# Designing a minibinder against a DUF433 domain-containing protein

The target is a DUF433 domain-containing protein, and the sequence here may represent a single domain of it. Its binding site is largely helical, with adjoining loops, and mixes aromatic, small nonpolar and charged residues.

Target sequence: MCERCIALYILILEKLAAGETSEQILEAHPRLTDEGIKAALAFAAQALRYDVVYPTIEKALISF

Starting 85-residue minibinder: PSPEMRELYRRILEKHREIEEIVRRHPEALGDVGEVVLGAAGVNLMIARRALRAGSPRSLRILRRVLEPHEKLVEFLERRVRRAQ

In silico complex, binder last:
């Protein structure tokens, strides 16, 4: 399991939630692409669509 | 955890290994999207592992629901690799 990859995925979602634009995110993380940012959103939406949520996941997400 | 929960987790883990192998084999076709897929799959696997440890009636529902997104991630990766070829 790639902990670095998990952190990257969550980081992208957190920055978008904080109101950062794709351009701002890419400036801070030059190895990312617009496709990578859009993929993170798509995968998060897919997880919600399949109800892949544990009841206490809210606490886990907040504490990073 | 019940025998059914263990079997669902085994299937999820099998798909997770497929995801890892596709990403490892195709760095040029996938780029950073491969790392993002591994991240998303990793979160889902963490949820599945927590559900397995809990071993509750809700855990069975969660394990069933993790499997399909993992299968979808494999399909996504395979399509992207094909387009790059």
């Amino acid at each position: 399991m790639c902990e670095r990859c998990i952190a990257l995925y969550i980081l992208i979602l957190e920055k978008l939630a904080a109101g950062e634009t794709s351009e701002q995110i890419l400036e801070a993380h030059p190895r990312l692409t617009d496709e990578g940012i859009k993929a993170a959103l798509a995968f998060a939406a897919q997880a919600l669509r399949y109800d892949v949520v544990y009841p206490t996941i809210e606490k886990a997400l907040i504490s990073f | 955890p019940s025998p059914e929960m263990r079997e669902l987790y085994r299937r999820i883990l099998e798909k997770h290994r497929e995801i890892e192998e596709i990403v490892r084999r195709h760095p040029e076709a996938l780029g950073d999207v491969g790392e993002v897929v591994l991240g998303a799959a990793g979160v889902n696997l963490m949820i599945a592992r927590r559900a397995l440890r809990a071993g509750s009636p809700r855990s069975l529902r969660i394990l069933r629901r993790v499997l399909e997104p993992h299968e979808k991630l494999v399909e996504f990766l395979e399509r992207r690799v094909r387009r790059a070829q």

The binder meets the site with helices 2 and 3. Each mutant is made from and compared with the current lead, the best design so far. All structures, and the binding outcomes judged from them, are computed rather than measured.

## 1. L38F/G39A

Q: What does L38F/G39A, on helix 2, do to binding?

A: Predicted binding is much weaker. Binder Leu38 rests against target Cys5, while Gly39 grazes target Cys5, Ile6 and Tyr9. The mutant has no reliable pose. Added bulk may crowd this patch, but the two effects cannot be separated.

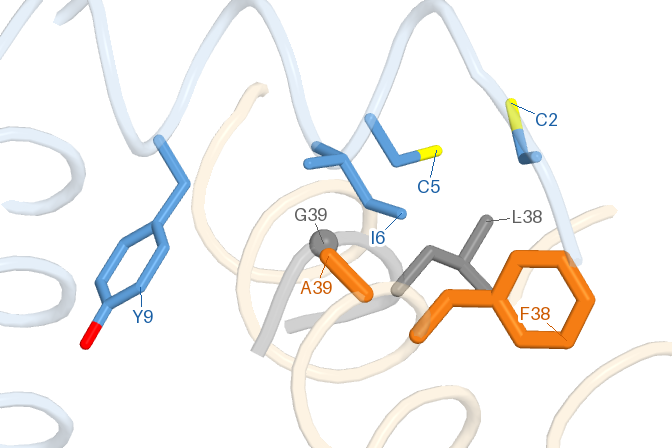
L38F/G39A, with old side chains in gray, new ones in orange and target Cys2, Cys5, Ile6 and Tyr9 in blue. Each close-up shows one of several predicted models, with close polar atoms joined by dashes; some don't hold up in repeat predictions, and the text doesn't count them.

## 2. D32L

Q: How does D32L, on helix 2, fare?

A: Predicted affinity is far lower. Binder Asp32 lies against target Leu32 and Thr33 and hydrogen-bonds to the side chain and backbone of Thr33. Leucine's side chain cannot make those bonds, which may explain why the mutant cannot be placed confidently.

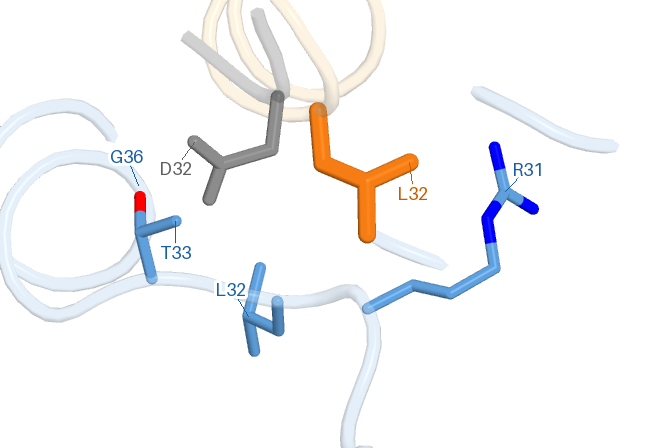
D32L beside target Arg31, Leu32, Thr33 and Gly36.

## 3. R61K

Q: R61K exchanges one positive side chain for another on helix 3. What follows?

A: Predicted affinity is essentially unchanged. Binder Arg61 forms a salt bridge with target Asp51, whereas lysine finds no lasting partner. The bridge seems dispensable, perhaps because binder Arg65 also pairs with that aspartate. The current lead keeps Arg61.

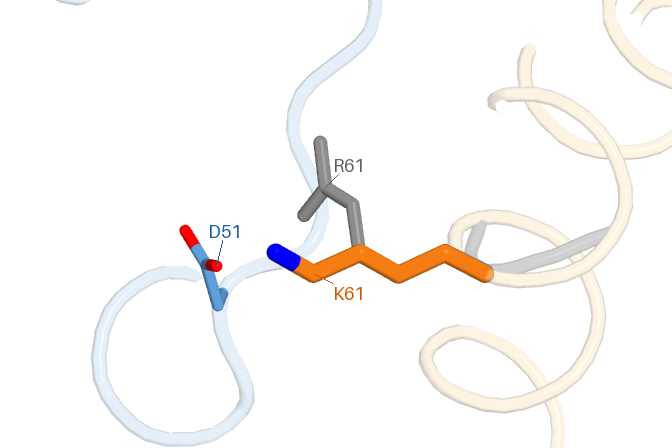
R61K shown with target Asp51.

## 4. R80K

Q: What is the effect of R80K, farther along helix 3?

A: Predicted binding is stronger, and this mutant becomes the current lead. Both side chains form a salt bridge with target Glu35, so the contacts alone do not explain the gain.

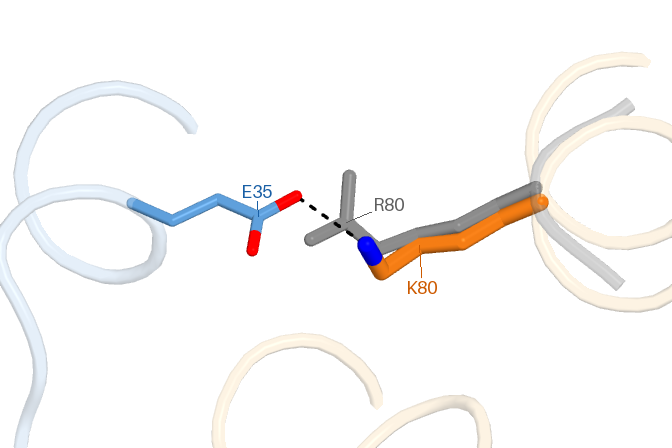
R80K shown with target Glu35.

## 5. P69N

Q: P69N replaces a proline within helix 3. How does binding respond?

A: It is predicted to be much weaker. Binder Pro69 sits against target Tyr50, and the mutant yields no dependable complex. The nonpolar proline ring may suit that aromatic surface better than a polar amide does, or it may shape the helix usefully.

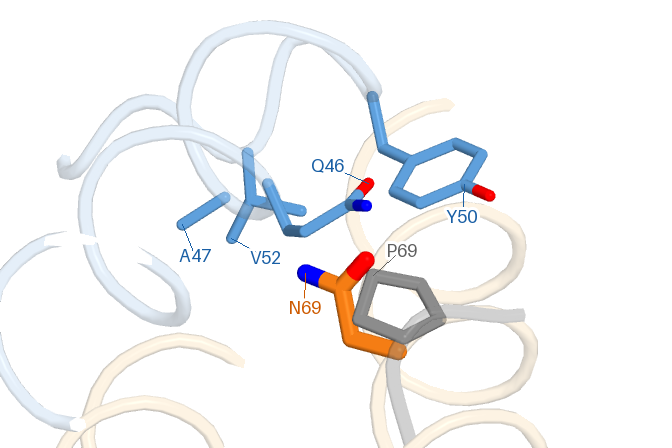
P69N laid onto the earlier design's pose, with target Gln46, Ala47, Tyr50 and Val52.

## 6. K80D

Q: What happens when K80D puts an acid at position 80?

A: The mutant has far lower predicted affinity. Binder Lys80 pairs with target Glu35, while aspartate would bring a like charge toward it. Repulsion and the lost bridge are plausible causes, although the new pose is uncertain.

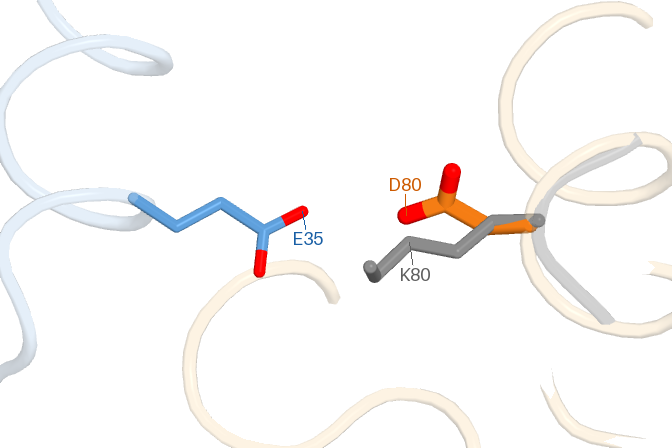
K80D laid onto the earlier design's pose, with target Glu35.

## 7. D32T

Q: How does D32T, which introduces a neutral polar residue, compare?

A: Predicted binding is much weaker. Threonine keeps a hydrogen bond to target Thr33 but loses aspartate's backbone bond and its packing against target Leu32 and Thr33. Together with D32L, this suggests that the loop favors aspartate's particular bonding geometry.

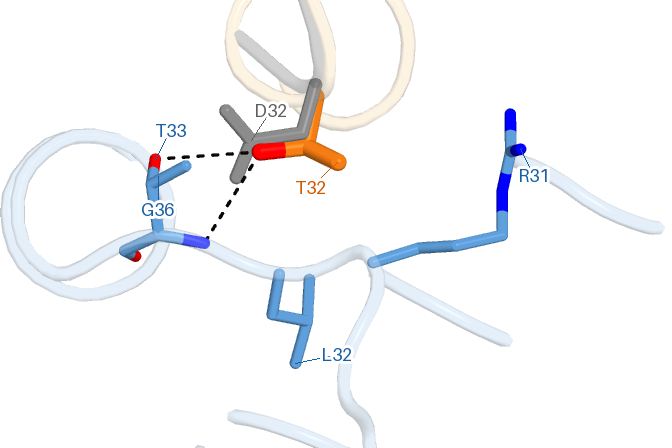
D32T beside target Arg31, Leu32, Thr33 and Gly36.

## 8. E35H/I47L

Q: What comes of E35H/I47L, both on helix 2?

A: Predicted affinity is lower. Binder position 35 trades a salt bridge with target Arg31 for contact with target Cys5. Binder position 47 still meets target Val52 but shifts from Tyr54 to Val53. Either substitution could account for the decline.

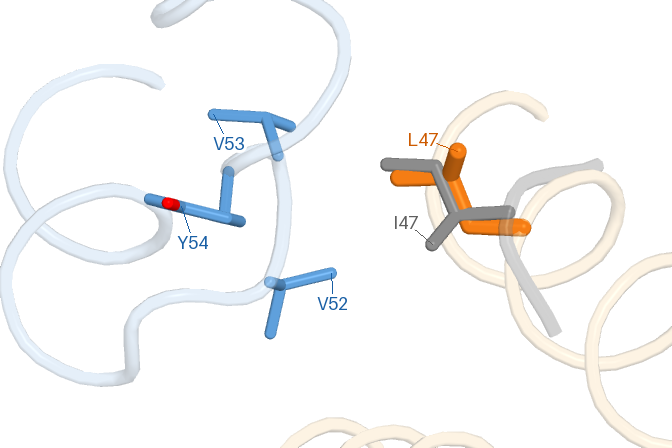
I47L with target Val52, Val53 and Tyr54.

## 9. R49E/L73K

Q: R49E/L73K alters charge on helices 2 and 3. What is the result?

A: Predicted affinity is higher, and both substitutions enter the current lead. Binder position 49 only brushes target Met1, before and after. Binder Lys73 preserves leucine's contact with target Phe43 and adds a hydrogen bond to target Gln46. Lysine's long carbon chain and polar tip plausibly suit this pair, though neither substitution is tested alone. Elsewhere, binder Glu35 gains contact with target Cys5, and binder Val36 loses target Phe43.

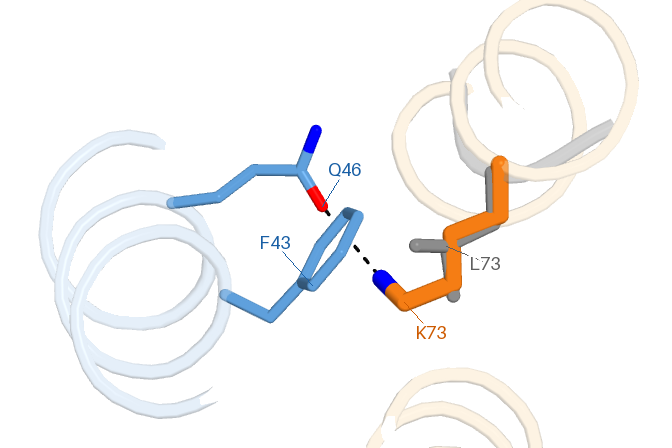
L73K with target Phe43 and Gln46.

## 10. R53E/P69N

Q: How does the combination R53E/P69N behave?

A: Its predicted binding is far weaker. Binder position 53 has no consistent target partner either way, and Asn69 meets target Gln46 and Tyr50 just as Pro69 does. However, binder Glu68 loses its packing and hydrogen bond with target Tyr50, and binder Glu35 loses its bridge to target Arg31. The earlier result for P69N alone makes that substitution the likelier cause.

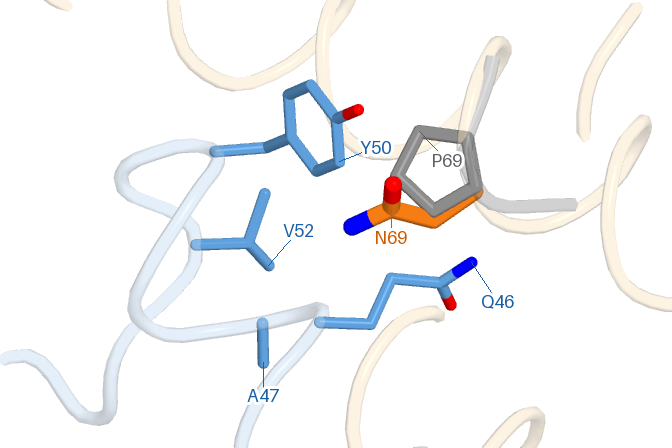
P69N with target Gln46, Ala47, Tyr50 and Val52.

## 11. F76Y

Q: F76Y adds a hydroxyl to a ring on helix 3. What does it do?

A: It leaves predicted affinity much lower. Binder Phe76 rests on target Phe43, and no convincing pose emerges with tyrosine. The hydroxyl may lack room or a hydrogen-bonding partner.

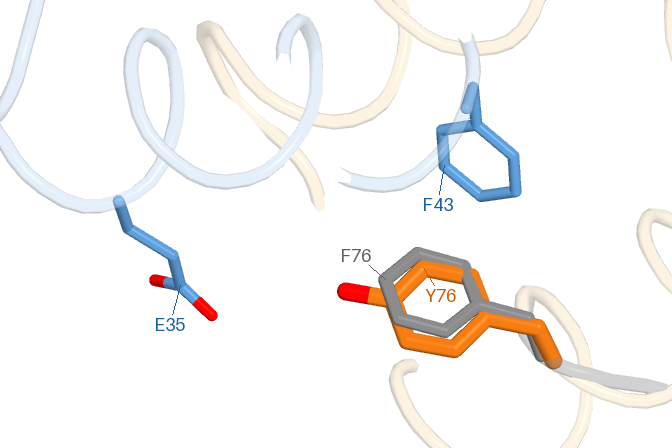
F76Y laid onto the earlier design's pose, with target Glu35 and Phe43.

## 12. V33F

Q: What follows from V33F, on helix 2?

A: Binding is predicted to be much weaker. Binder Val33 touches target Glu35, and phenylalanine also reaches target Ala39. Binder Val36 and Leu38 gain contacts with target Phe43 and Cys2, respectively, but binder Asn44 loses target Val52 and binder Glu68 loses target Tyr50. The larger ring may tilt the binder, opening the interface farther away.

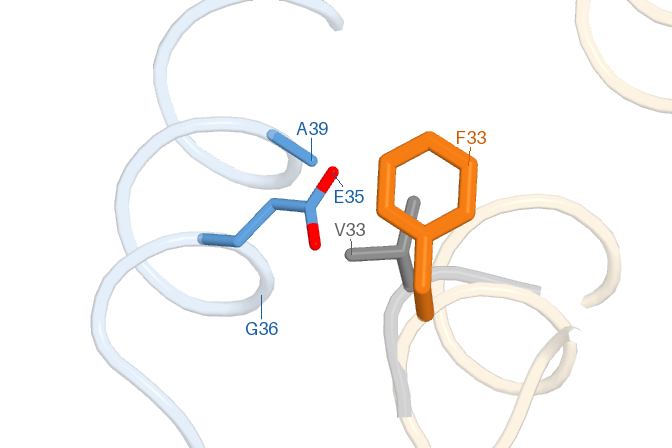
V33F beside target Glu35, Gly36 and Ala39.

## 13. E35K/F76Y

Q: Where does E35K/F76Y stand against the current lead?

A: Its predicted affinity is far lower. Binder Glu35 touches target Cys5 and bridges to target Arg31, while binder Phe76 meets target Phe43. The mutant's contacts are uncertain. Lysine might repel the arginine, but F76Y is already damaging alone, so the contribution of E35K is unknown.

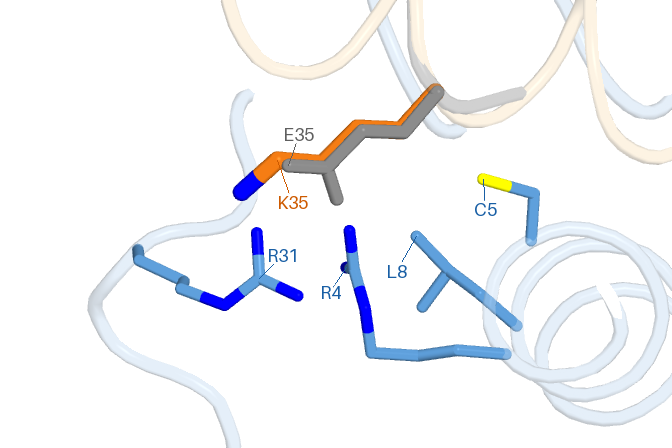
E35K laid onto the earlier design's pose, with target Arg4, Cys5, Leu8 and Arg31.

## 14. G42M

Q: G42M adds a long, flexible side chain to helix 2. How does it fare?

A: Much weaker binding is predicted. Binder Gly42 skims target Met1 and Ile6, whereas methionine packs against both and against target Cys2. Binder Val36 gains target Leu8, but binder Ala40 loses target Phe43 and binder Leu45 loses target Met1. Glycine probably permits a close approach that methionine disturbs.

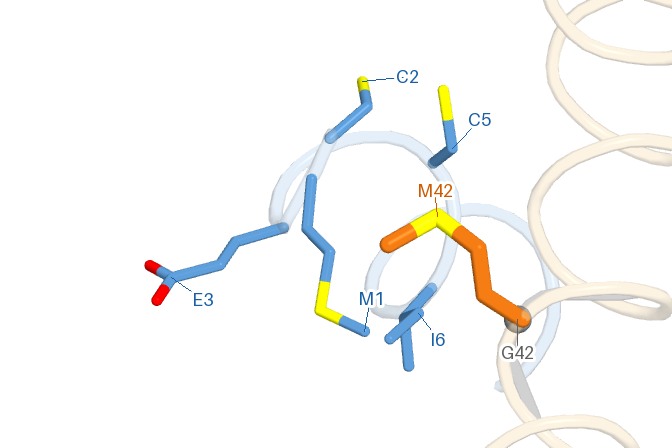
G42M with target Met1, Cys2, Glu3, Cys5 and Ile6.

## 15. V33E/R61Y

Q: What is the outcome of V33E/R61Y?

A: Predicted affinity is much lower. Binder Val33 contacts target Glu35, and binder Arg61 pairs with target Asp51. The mutant has no trustworthy pose, but it would set one glutamate near another and remove a salt bridge. Tolerance of R61K points toward V33E, although tyrosine's bulk could also matter.

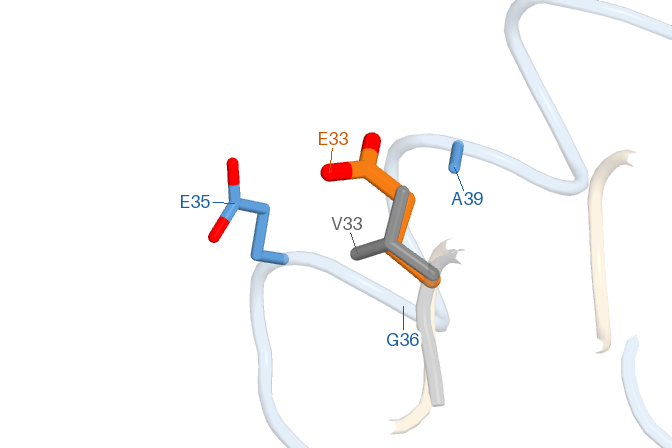
V33E laid onto the earlier design's pose, with target Glu35, Gly36 and Ala39.

## 16. L45V/F76W

Q: L45V/F76W resizes a hydrophobic residue on each interface helix. What happens?

A: The pair gives far weaker predicted binding. Binder Leu45 lies against target Met1 and binder Phe76 against target Phe43, while the mutant's placement is unresolved. Valine may be too short or tryptophan too large, but neither effect is isolated.

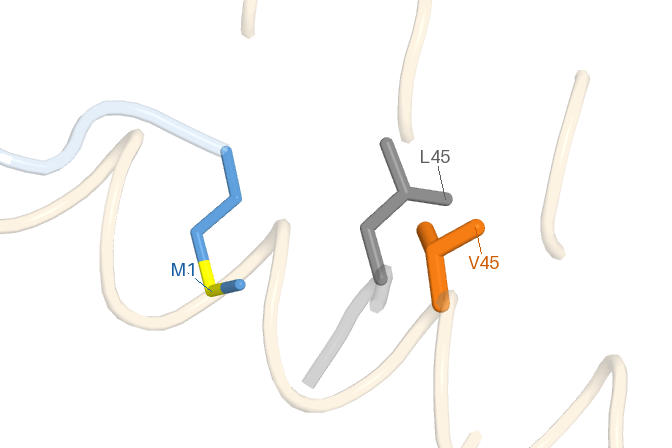
L45V shown with target Met1.

## 17. G39L

Q: How does G39L affect the complex?

A: Affinity is predicted to be far lower. Binder Gly39 lightly touches target Cys5, Ile6 and Tyr9, and the leucine mutant has no reliable bound arrangement. There may be little room for a side chain here, which would also fit the L38F/G39A result.

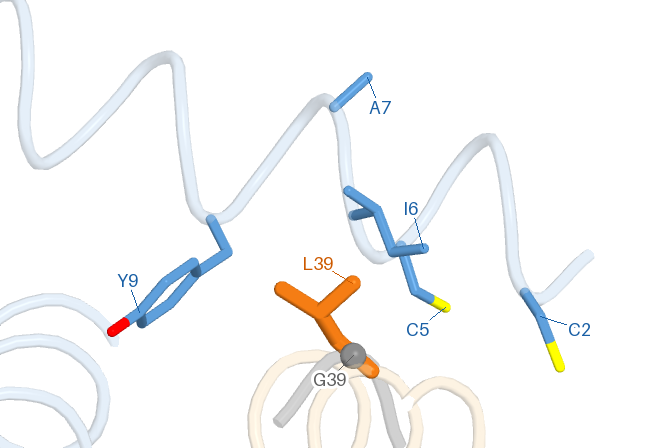
G39L beside target Cys2, Cys5, Ile6, Ala7 and Tyr9.

## 18. K72L

Q: K72L exchanges a charged residue for a nonpolar one on helix 3. What results?

A: Predicted binding is stronger, so K72L joins the current lead. Binder Lys72 both packs against and hydrogen-bonds to target Tyr50, while leucine keeps only the packing. A nonpolar surface against the ring may be worth more than that bond, since partly burying a charge carries a cost.

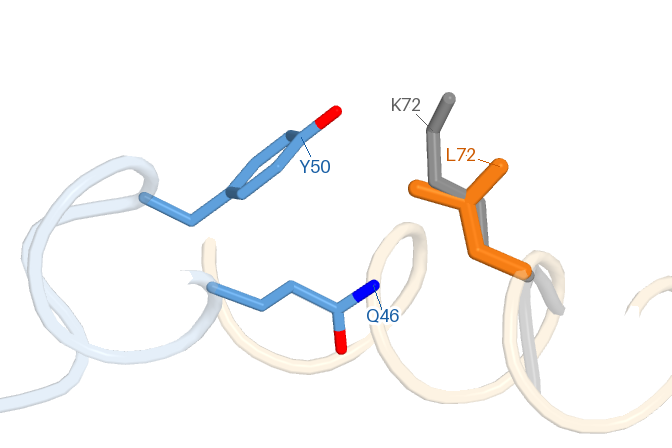
K72L with target Gln46 and Tyr50.

## 19. D32Y/K73I

Q: What does D32Y/K73I do to binding?

A: It makes predicted binding much weaker. Binder Tyr32 contacts target Leu8, Arg31 and Leu32 and hydrogen-bonds to that arginine, but gives up aspartate's bonds to target Thr33. Binder Ile73 retains target Phe43 but lacks the bond to target Gln46. Binder Leu72 gains contact with that glutamine, and binder Arg50 loses target Tyr54. The other Asp32 substitutions implicate D32Y, though K73I may contribute.

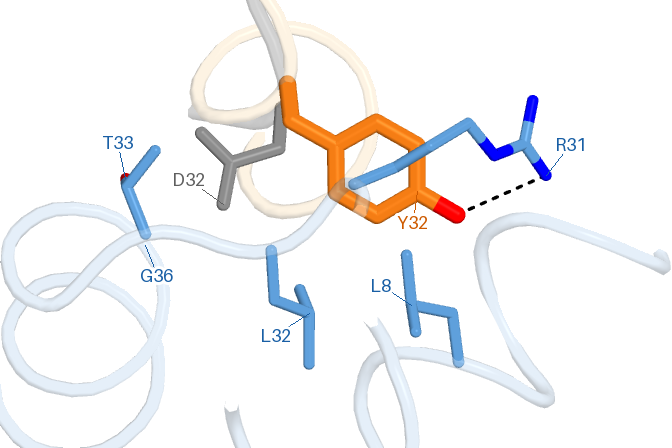
D32Y with target Leu8, Arg31, Leu32, Thr33 and Gly36.

## The final design

The best design overall is mutant 18, which carries R49E/K72L/L73K/R80K. Its predicted affinity is far higher than the starting design's, and its interface is modelled with confidence.

Final sequence: PSPEMRELYRRILEKHREIEEIVRRHPEALGDVGEVVLGAAGVNLMIAERALRAGSPRSLRILRRVLEPHELKVEFLERKVRRAQ

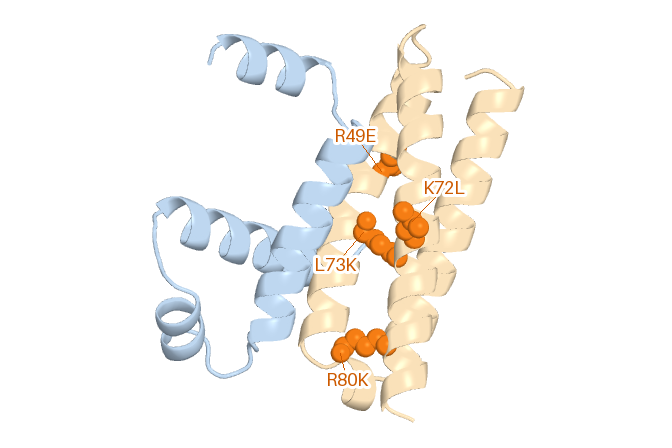
The whole final complex, with the target in pale blue, the binder in pale orange and side chains that differ from the start as orange spheres.

## What this target wants from a binder

On binder helix 2, the predictions favor Asp32 for hydrogen bonding to target Thr33, a compact valine at position 33, and glycines at 39 and 42 facing the target's N-terminal region. Binder Glu35, Leu38, Leu45 and Ile47 are also retained, though they are only changed in pairs of substitutions, so their individual importance is uncertain.

On helix 3, the predictions favor Pro69 and a nonpolar Leu72 against target Tyr50, Phe76 against target Phe43, and a positive residue at 80, preferably lysine, opposite target Glu35. Binder Lys73, which spans target Phe43 and Gln46, is favored in combination with Glu49. The salt bridge from binder Arg61 appears less important.

The changes to avoid, on these predictions, are replacing binder Asp32, adding bulk at 33, 39 or 42, and placing asparagine at 69, tyrosine at 76 or an acid at 80. Extra local contacts can come with weaker predicted binding, so each substitution is best judged across the whole interface.